# Residue replacements in a minibinder against a bacterial thioesterase-like protein

The target was a bacterial fluoroacetyl-CoA-specific thioesterase-like domain-containing protein.

Target sequence: MTEPSVRPLAPGLKHSQSIVVTADLTPAHLRGDPIRVLATPEMIRLIEQTAIECVAPHLGPGQTTVGTRVDVAHLAATPEGMTVTVSVELIEVDRRRLGFRVEVRDELDEVARGTHERFVVDGAQRLPRLQDKVARWKGR

Starting binder: DDDDEISMTIRLRLPGLSFVGTETIPESDPDAFEKFYNKALEFLEKAAEKYAEEGDEDAAKLAKEYKENLESAKEAYIEYLKERNQ

A model of the two together, with the target as the first chain:
């Protein structure tokens, strides 16, 4: 975001994402099953993507978020071919910490619910710490 | 309450084609959500036609299946919004 912000980063922001469950979103270990379903890790990736998109227009230039917590119950299976909708609402802003309410539904059921936390980071400030860690890992 | 908005993204991936659309729509406006879903449905219809012209029967069938499923999801989401608006 440039210096003038369109909208503030504040509780009440809502974002949803609808997608069709394709075969690549189902678990590999269920490949032989007659009905394959949305894998929990893929659902979690969609939740994170939805939260990222929810707040991205409200961040400053060079800013993004990183996930710090996922607390979601996966309550129902969604078969391949069905459409799943992930919905998030920003419910808490505490400095750089962002709290989201999460709801996932398919065409028939509540699929998941819970919370997700993300932390606002500035890429330029984050890079030196990552470079230092890579150097320590490699021995310098 | 009636001024609350939802930003929604629809993502569709097909062999060699993709759709990504994003709209910010008031919760109180299910017709606008329906119109947004209809843009994605139109993409699927055109994709099915393109695959059929190319002789790619498997991809054409996939696009048609996605269209049927997205129509169902549209109806479910609109109903969900109406229930929340009471």
């Amino acid at each position: 975001m440039t210096e003038p912000s369109v909208r503030p980063l504040a509780p009440g922001l809502k974002h949803s994402q609808s997608i069709v469950v394709t075969a690549d979103l189902t678990p590999a270990h269920l490949r032989g099953d007659p009905i394959r379903v949305l894998a929990t890790p893929e659902m979690i990736r969609l939740i994170e993507q939805t939260a990222i998109e929810c707040v991205a227009p409200h961040l400053g230039p060079g800013q993004t978020t990183v996930g710090t917590r996922v607390d979601v119950a996966h309550l129902a299976a969604t078969p391949e071919g069905m459409t799943v909708t992930v919905s998030v609402e920003l419910i808490e802003v505490d400095r750089r910490r962002l709290g989201f309410r999460v709801e996932v539904r398919d065409e028939l059921d509540e699929v998941a619910r819970g919370t997700h936390e993300r932390f606002v980071v500035d890429g330029a400030q984050r890079l030196p710490r990552l470079q230092d860690k890579v150097a320590r890992w490699k021995g310098r | 309450d009636d001024d609350d908005e939802i930003s929604m993204t629809i993502r569709l991936r097909l062999p060699g084609l993709s759709f990504v659309g994003t709209e910010t729509i008031p919760e109180s406006d299910p017709d606008a959500f329906e119109k947004f879903y209809n843009k994605a449905l139109e993409f699927l219809e055109k994709a099915a036609e393109k695959y059929a012209e190319e002789g790619d029967e498997d991809a054409a069938k996939l696009a048609k299946e996605y269209k049927e499923n997205l129509e169902s999801a549209k109806e479910a989401y609109i109903e969900y919004l109406k229930e929340r608006n009471q």

Nothing was measured at the bench; all structures and effects on binding were computed.

## Trial 1

R11→K made no real difference to predicted binding. On the binder's first strand, arginine had formed a salt bridge with target E53, a hydrogen bond with Q17 and a backbone pairing with S18. Lysine kept these and added packing against Q17, so either long, positive side chain seemed to serve here. The starting design remained the baseline.

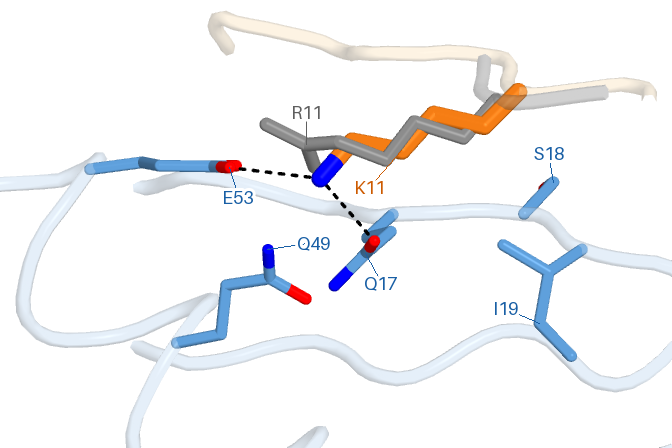
Binder R11→K beside target Q17, S18 and E53, with the old side chain gray, the new one orange and target residues blue. Dashes in these pictures mark polar contacts in a single prediction; the text counts only contacts that most of the models share.

## Trial 2

For R11→A with N69→E, the prediction was that binding went down. No reliable complex emerged, and the pair was dropped. Alanine could not bridge to target E53, while glutamate, on the binder's second helix, could not donate asparagine's hydrogen bond to the backbone of target G81. Either could have been responsible.

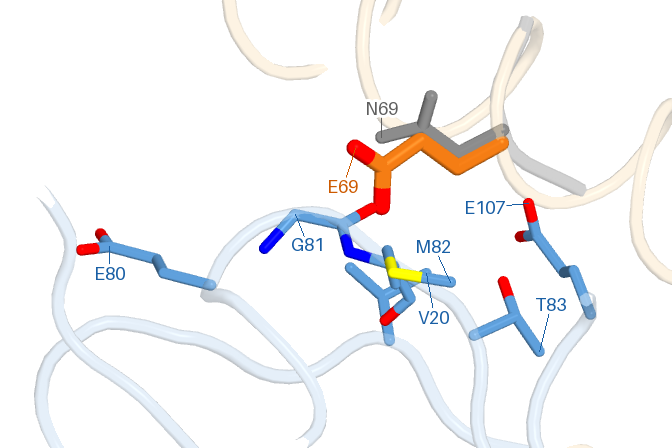
Binder N69→E, laid onto the earlier design's pose, near target E80, G81 and M82.

## Trial 3

The computed effect of D2→E and L70→F on binding was favorable. Binder position 2, in a loop, made no lasting target contact either way. On the second helix, leucine had only grazed target T83, whereas the larger phenylalanine rested against both V20 and T83. Better packing was the likelier explanation, though neither replacement was tested alone. Both entered the baseline.

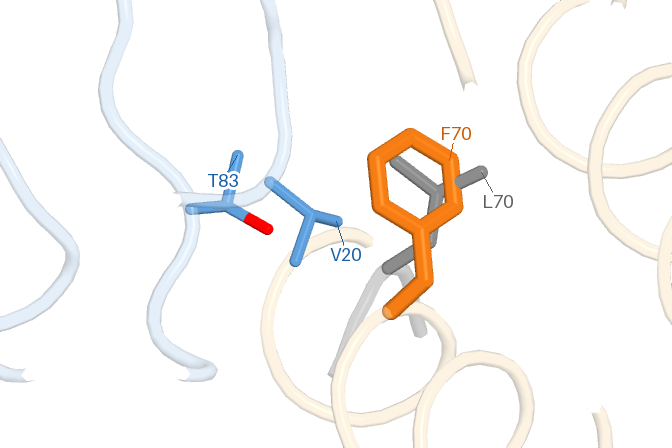
Binder L70→F beside target V20 and T83.

## Trial 4

With I10→Q and E27→L in place, predicted binding fell. Binder position 10 only brushed target S18 before and after, but the uncharged leucine in the loop gave up a salt bridge to target K14. Binder Y37 also lost its hydrogen bond to target S18, and binder E5 its salt bridge to target R7. These polar losses plausibly contributed, and the baseline stood.

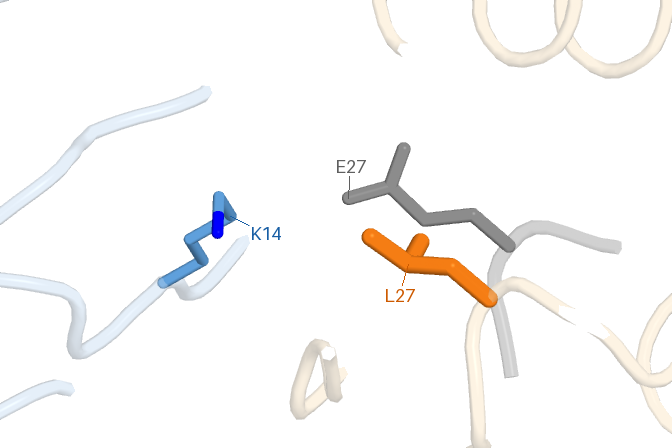
Binder E27→L beside target K14.

## Trial 5

After S7→T, modelled binding improved. Threonine preserved the first strand's backbone pairing with target K14 and S16 and still lay against H15. The hydrogen bonds to H15 disappeared, as did binder E5's bridge to target R7, so the contacts did not explain the gain. Perhaps threonine's preference for strands steadied the pairing. It was carried forward.

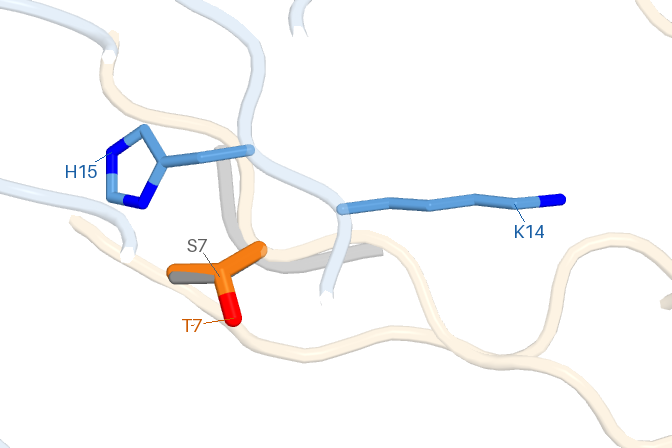
Binder S7→T beside target K14 and H15.

## Trial 6

E65→M and Y80→W made predicted binding stronger. Both sat on the binder's second helix, where position 65 never settled against the target. Tryptophan retained tyrosine's hydrogen bond to target E103 and contact with R105, and its broader ring also covered S87 and E103. Binder Y77 gained a hydrogen bond and packing with target S16. Wider coverage may have helped, and the pair joined the baseline.

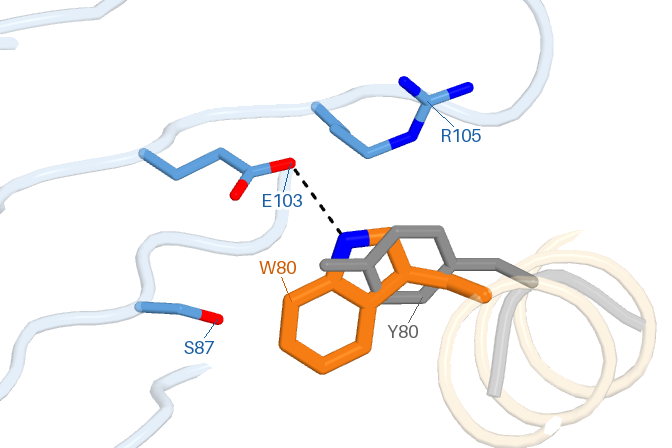
Binder Y80→W beside target S87, E103 and R105.

## Trial 7

The call for I10→K with Y66→I was that predicted binding went sharply down. The variant could not be placed with confidence and was discarded. Binder I10 had scarcely reached target S18, but binder Y66 had leaned on target V20 and G81. A shorter, branched isoleucine might have missed that surface, or lysine might have disturbed the strand.

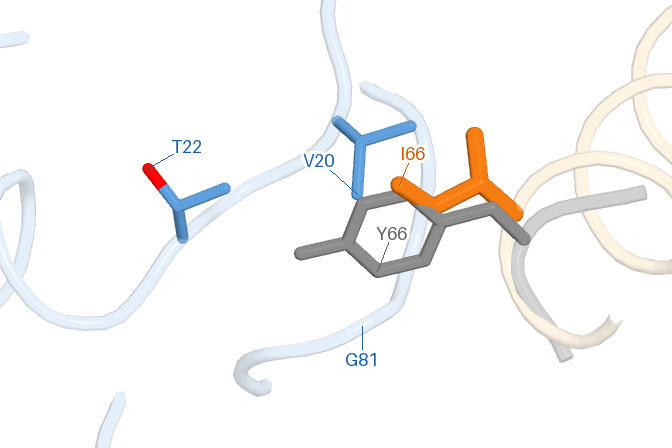
Binder Y66→I with target V20, T22 and G81.

## Trial 8

I6→F and M8→L had an unfavorable effect on computed binding. Along the first strand, phenylalanine still touched target K14 but traded H15 for S16, while leucine kept target S16 and added Q17. Despite gains elsewhere, binder T9 lost its hydrogen bond to target H15, and binder Y77 and W80 lost packing against target S16 and S87, respectively. The bulkier ring may have unsettled its neighbors. Neither replacement was kept.

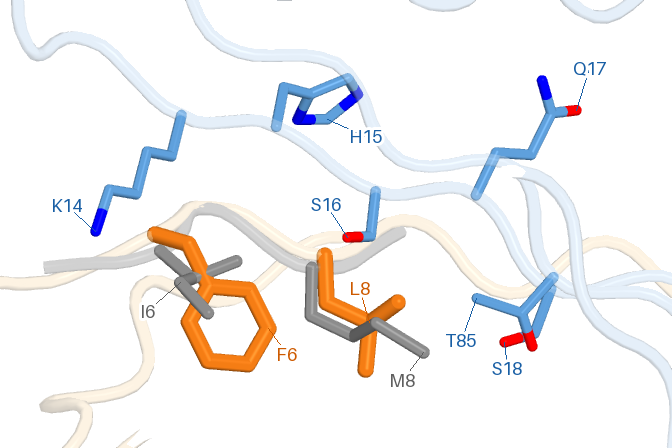
Binder I6→F and M8→L beside target K14, H15, S16 and Q17.

## Trial 9

With E54→S in place, predicted binding stayed about level. Neither side chain at this first-helix position engaged the target steadily, which probably explained why removing the charge mattered so little. The baseline kept glutamate.

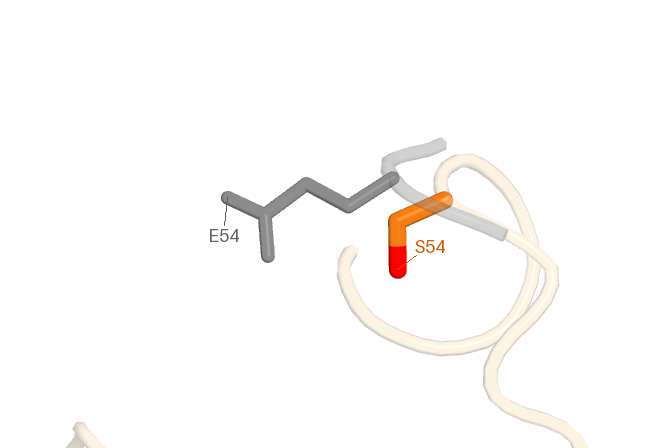
Binder E54→S, with no target residue close enough to be drawn.

## Trial 10

Following T7→S, R11→K and E27→A, modelled binding worsened greatly. Serine recovered hydrogen bonds to target H15 and lysine maintained the bridge to target E53, but alanine lost both packing and charge pairing with target K14. That loss, together with undoing the earlier threonine gain, offered a reasonable explanation, although lysine could not be cleared. The baseline was unchanged.

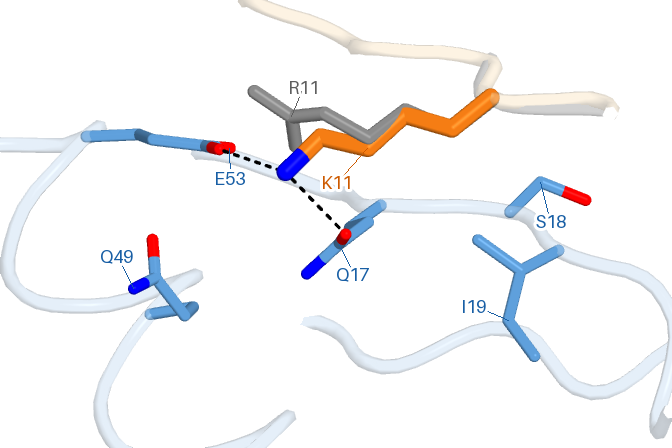
Binder R11→K beside target Q17, S18, I19 and E53.

## Trial 11

I6→F with Y66→I made predicted binding much weaker. The original binder residues had packed against target K14 and H15, and V20 and G81, respectively; the variant gave no trustworthy arrangement to compare. Each replacement had now appeared in two losing combinations, casting suspicion on both without isolating either. Both were left behind.

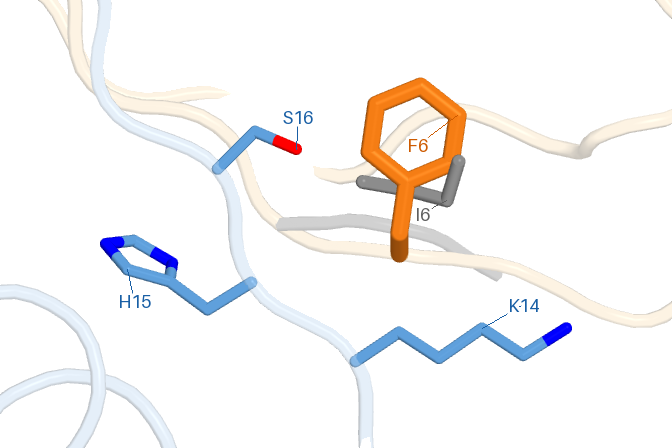
Binder I6→F with target K14, H15 and S16.

## Trial 12

For R11→F and W80→H, the forecast had binding far down. The bound position was uncertain, so only chemistry suggested why: phenylalanine had no charge to offer target E53, and histidine had less surface than tryptophan to spread over target S87, E103 and R105. The baseline stood.

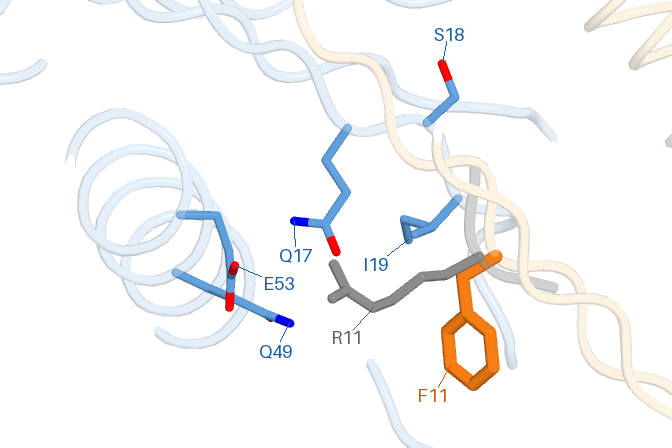
Binder R11→F with target Q17, S18 and E53.

## Trial 13

The predicted effect of M8→L, S72→D and N85→Q on binding was favorable. Leucine lay against target S16 as methionine had, aspartate touched target E107 as serine had, and binder position 85 still had no stable partner. Binder F70 regained a lapsed contact with target V20, while binder I6 left target H15. These small shifts did not clearly explain the gain, especially with two acidic residues now adjacent. All three replacements entered the baseline.

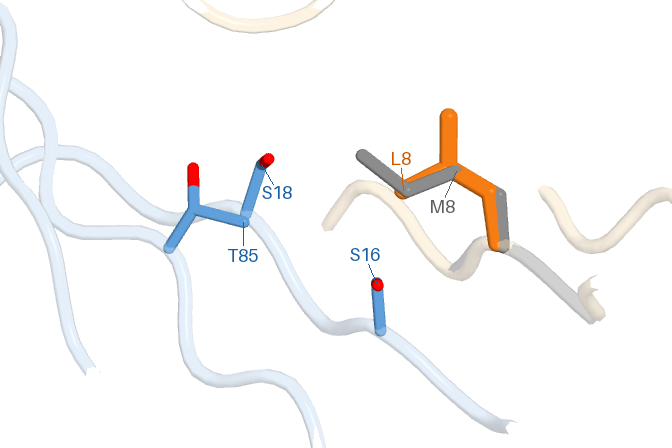
Binder M8→L beside target S16, S18 and T85.

## Trial 14

With R11→K and Y77→F in place, computed binding fell. Lysine preserved arginine's interactions. Phenylalanine still rested on target S16 and T85 but lacked the hydroxyl to bond with S16, and the binder shifted on the target. Since lysine alone had been neutral in the starting design, the missing hydroxyl was the stronger suspect. The pair was dropped.

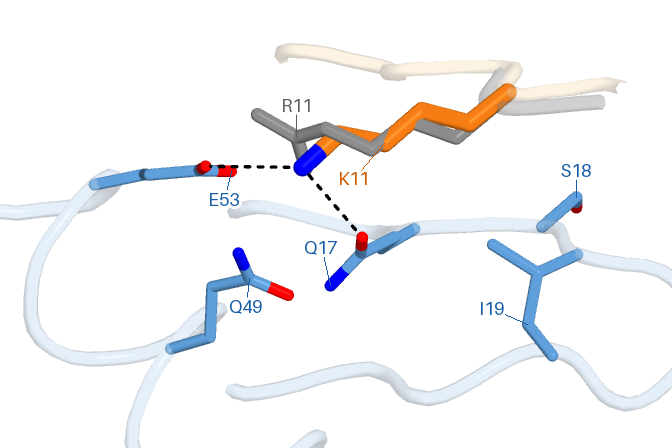
Binder R11→K near target Q17, S18 and E53.

## Trial 15

After Y37→T, predicted binding worsened markedly. Tyrosine had reached from the binder's first helix to pack against and hydrogen-bond with target S18; threonine was apparently too short to do either. Binder L8 and F70 also lost contact with target S16 and V20, respectively, suggesting that the ring supported the surrounding interface. New packing against target Q17 did not compensate, and tyrosine stayed.

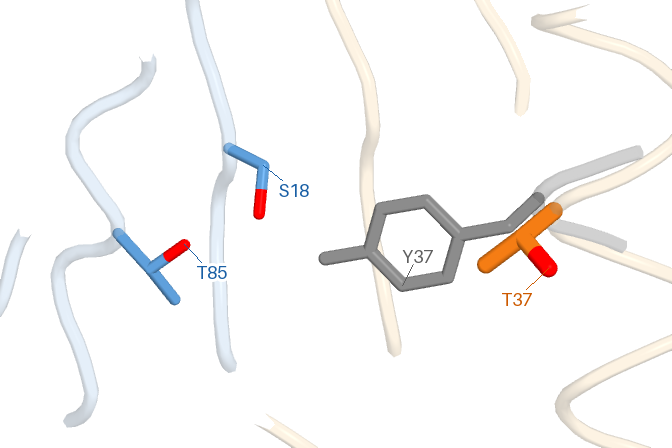
Binder Y37→T beside target S18 and T85.

## Trial 16

L8→M and A40→G left predicted binding essentially no different. Methionine touched target S16 just as leucine had, and position 40, on the binder's first helix, had no steady contact either way. Binder I6 regained target H15 while binder F70 lost target V20. This hinted that leucine alone had not driven the gain in trial 13. The baseline was retained.

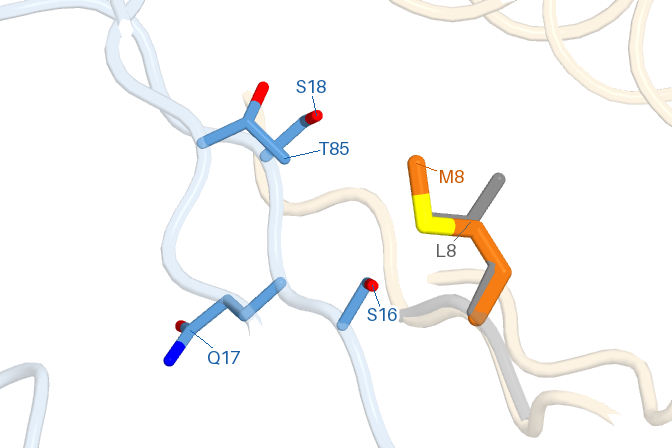
Binder L8→M beside target S16, Q17, S18 and T85.

## Trial 17

The call for I6→V, R11→E and Y77→F was that modelled binding went steeply down. No dependable complex was found, and the variant was discarded. Glutamate would have faced target E53 with a like charge, phenylalanine could not hydrogen-bond to target S16, and valine offered less reach toward target K14. Their contributions could not be separated.

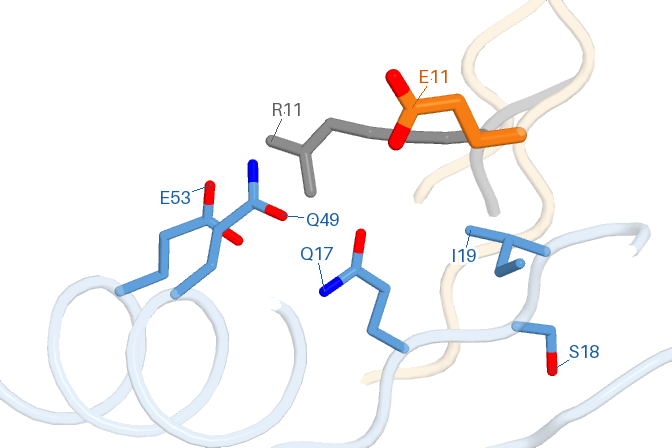
Binder R11→E, laid onto the earlier design's pose, near target Q17, S18 and E53.

## The resulting design and what the predictions favored

The best design came from trial 13 and was predicted to bind far better than the start, in a confidently modelled complex. It carried D2→E, S7→T, M8→L, E65→M, L70→F, S72→D, Y80→W and N85→Q.

Final binder: DEDDEITLTIRLRLPGLSFVGTETIPESDPDAFEKFYNKALEFLEKAAEKYAEEGDEDAAKLAKMYKENFEDAKEAYIEWLKERQQ

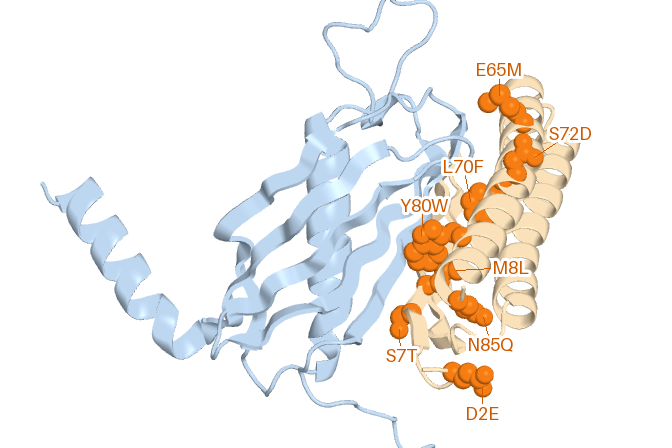
The whole final complex, with the target pale blue, the binder pale orange and side chains that differ from the start as orange spheres.

The predictions favored a binder strand whose positions 7, 9 and 11 paired with the backbone of target K14, S16 and S18. Threonine beat serine at binder position 7, while position 8 appeared to accept leucine or methionine. Complementary charges flanked the pairing: binder D4 and E27 met target K14, binder R11 met target E53, and binder R13 met target D24.

They also favored large aromatic side chains on the helices: binder Y37 at target S18, Y66 and F70 around target V20, Y77 at target S16 and T85, and W80 across target S87, E103 and R105. The evidence was cleanest for Y37, the only one replaced alone.

The clearest thing to avoid was therefore shrinking binder Y37 to threonine. On evidence from combined replacements, the predictions also disfavored removing the binder's positive charge at 11, its acid at 27 or its hydroxyl at 77, and placing phenylalanine at 6, isoleucine at 66 or histidine at 80.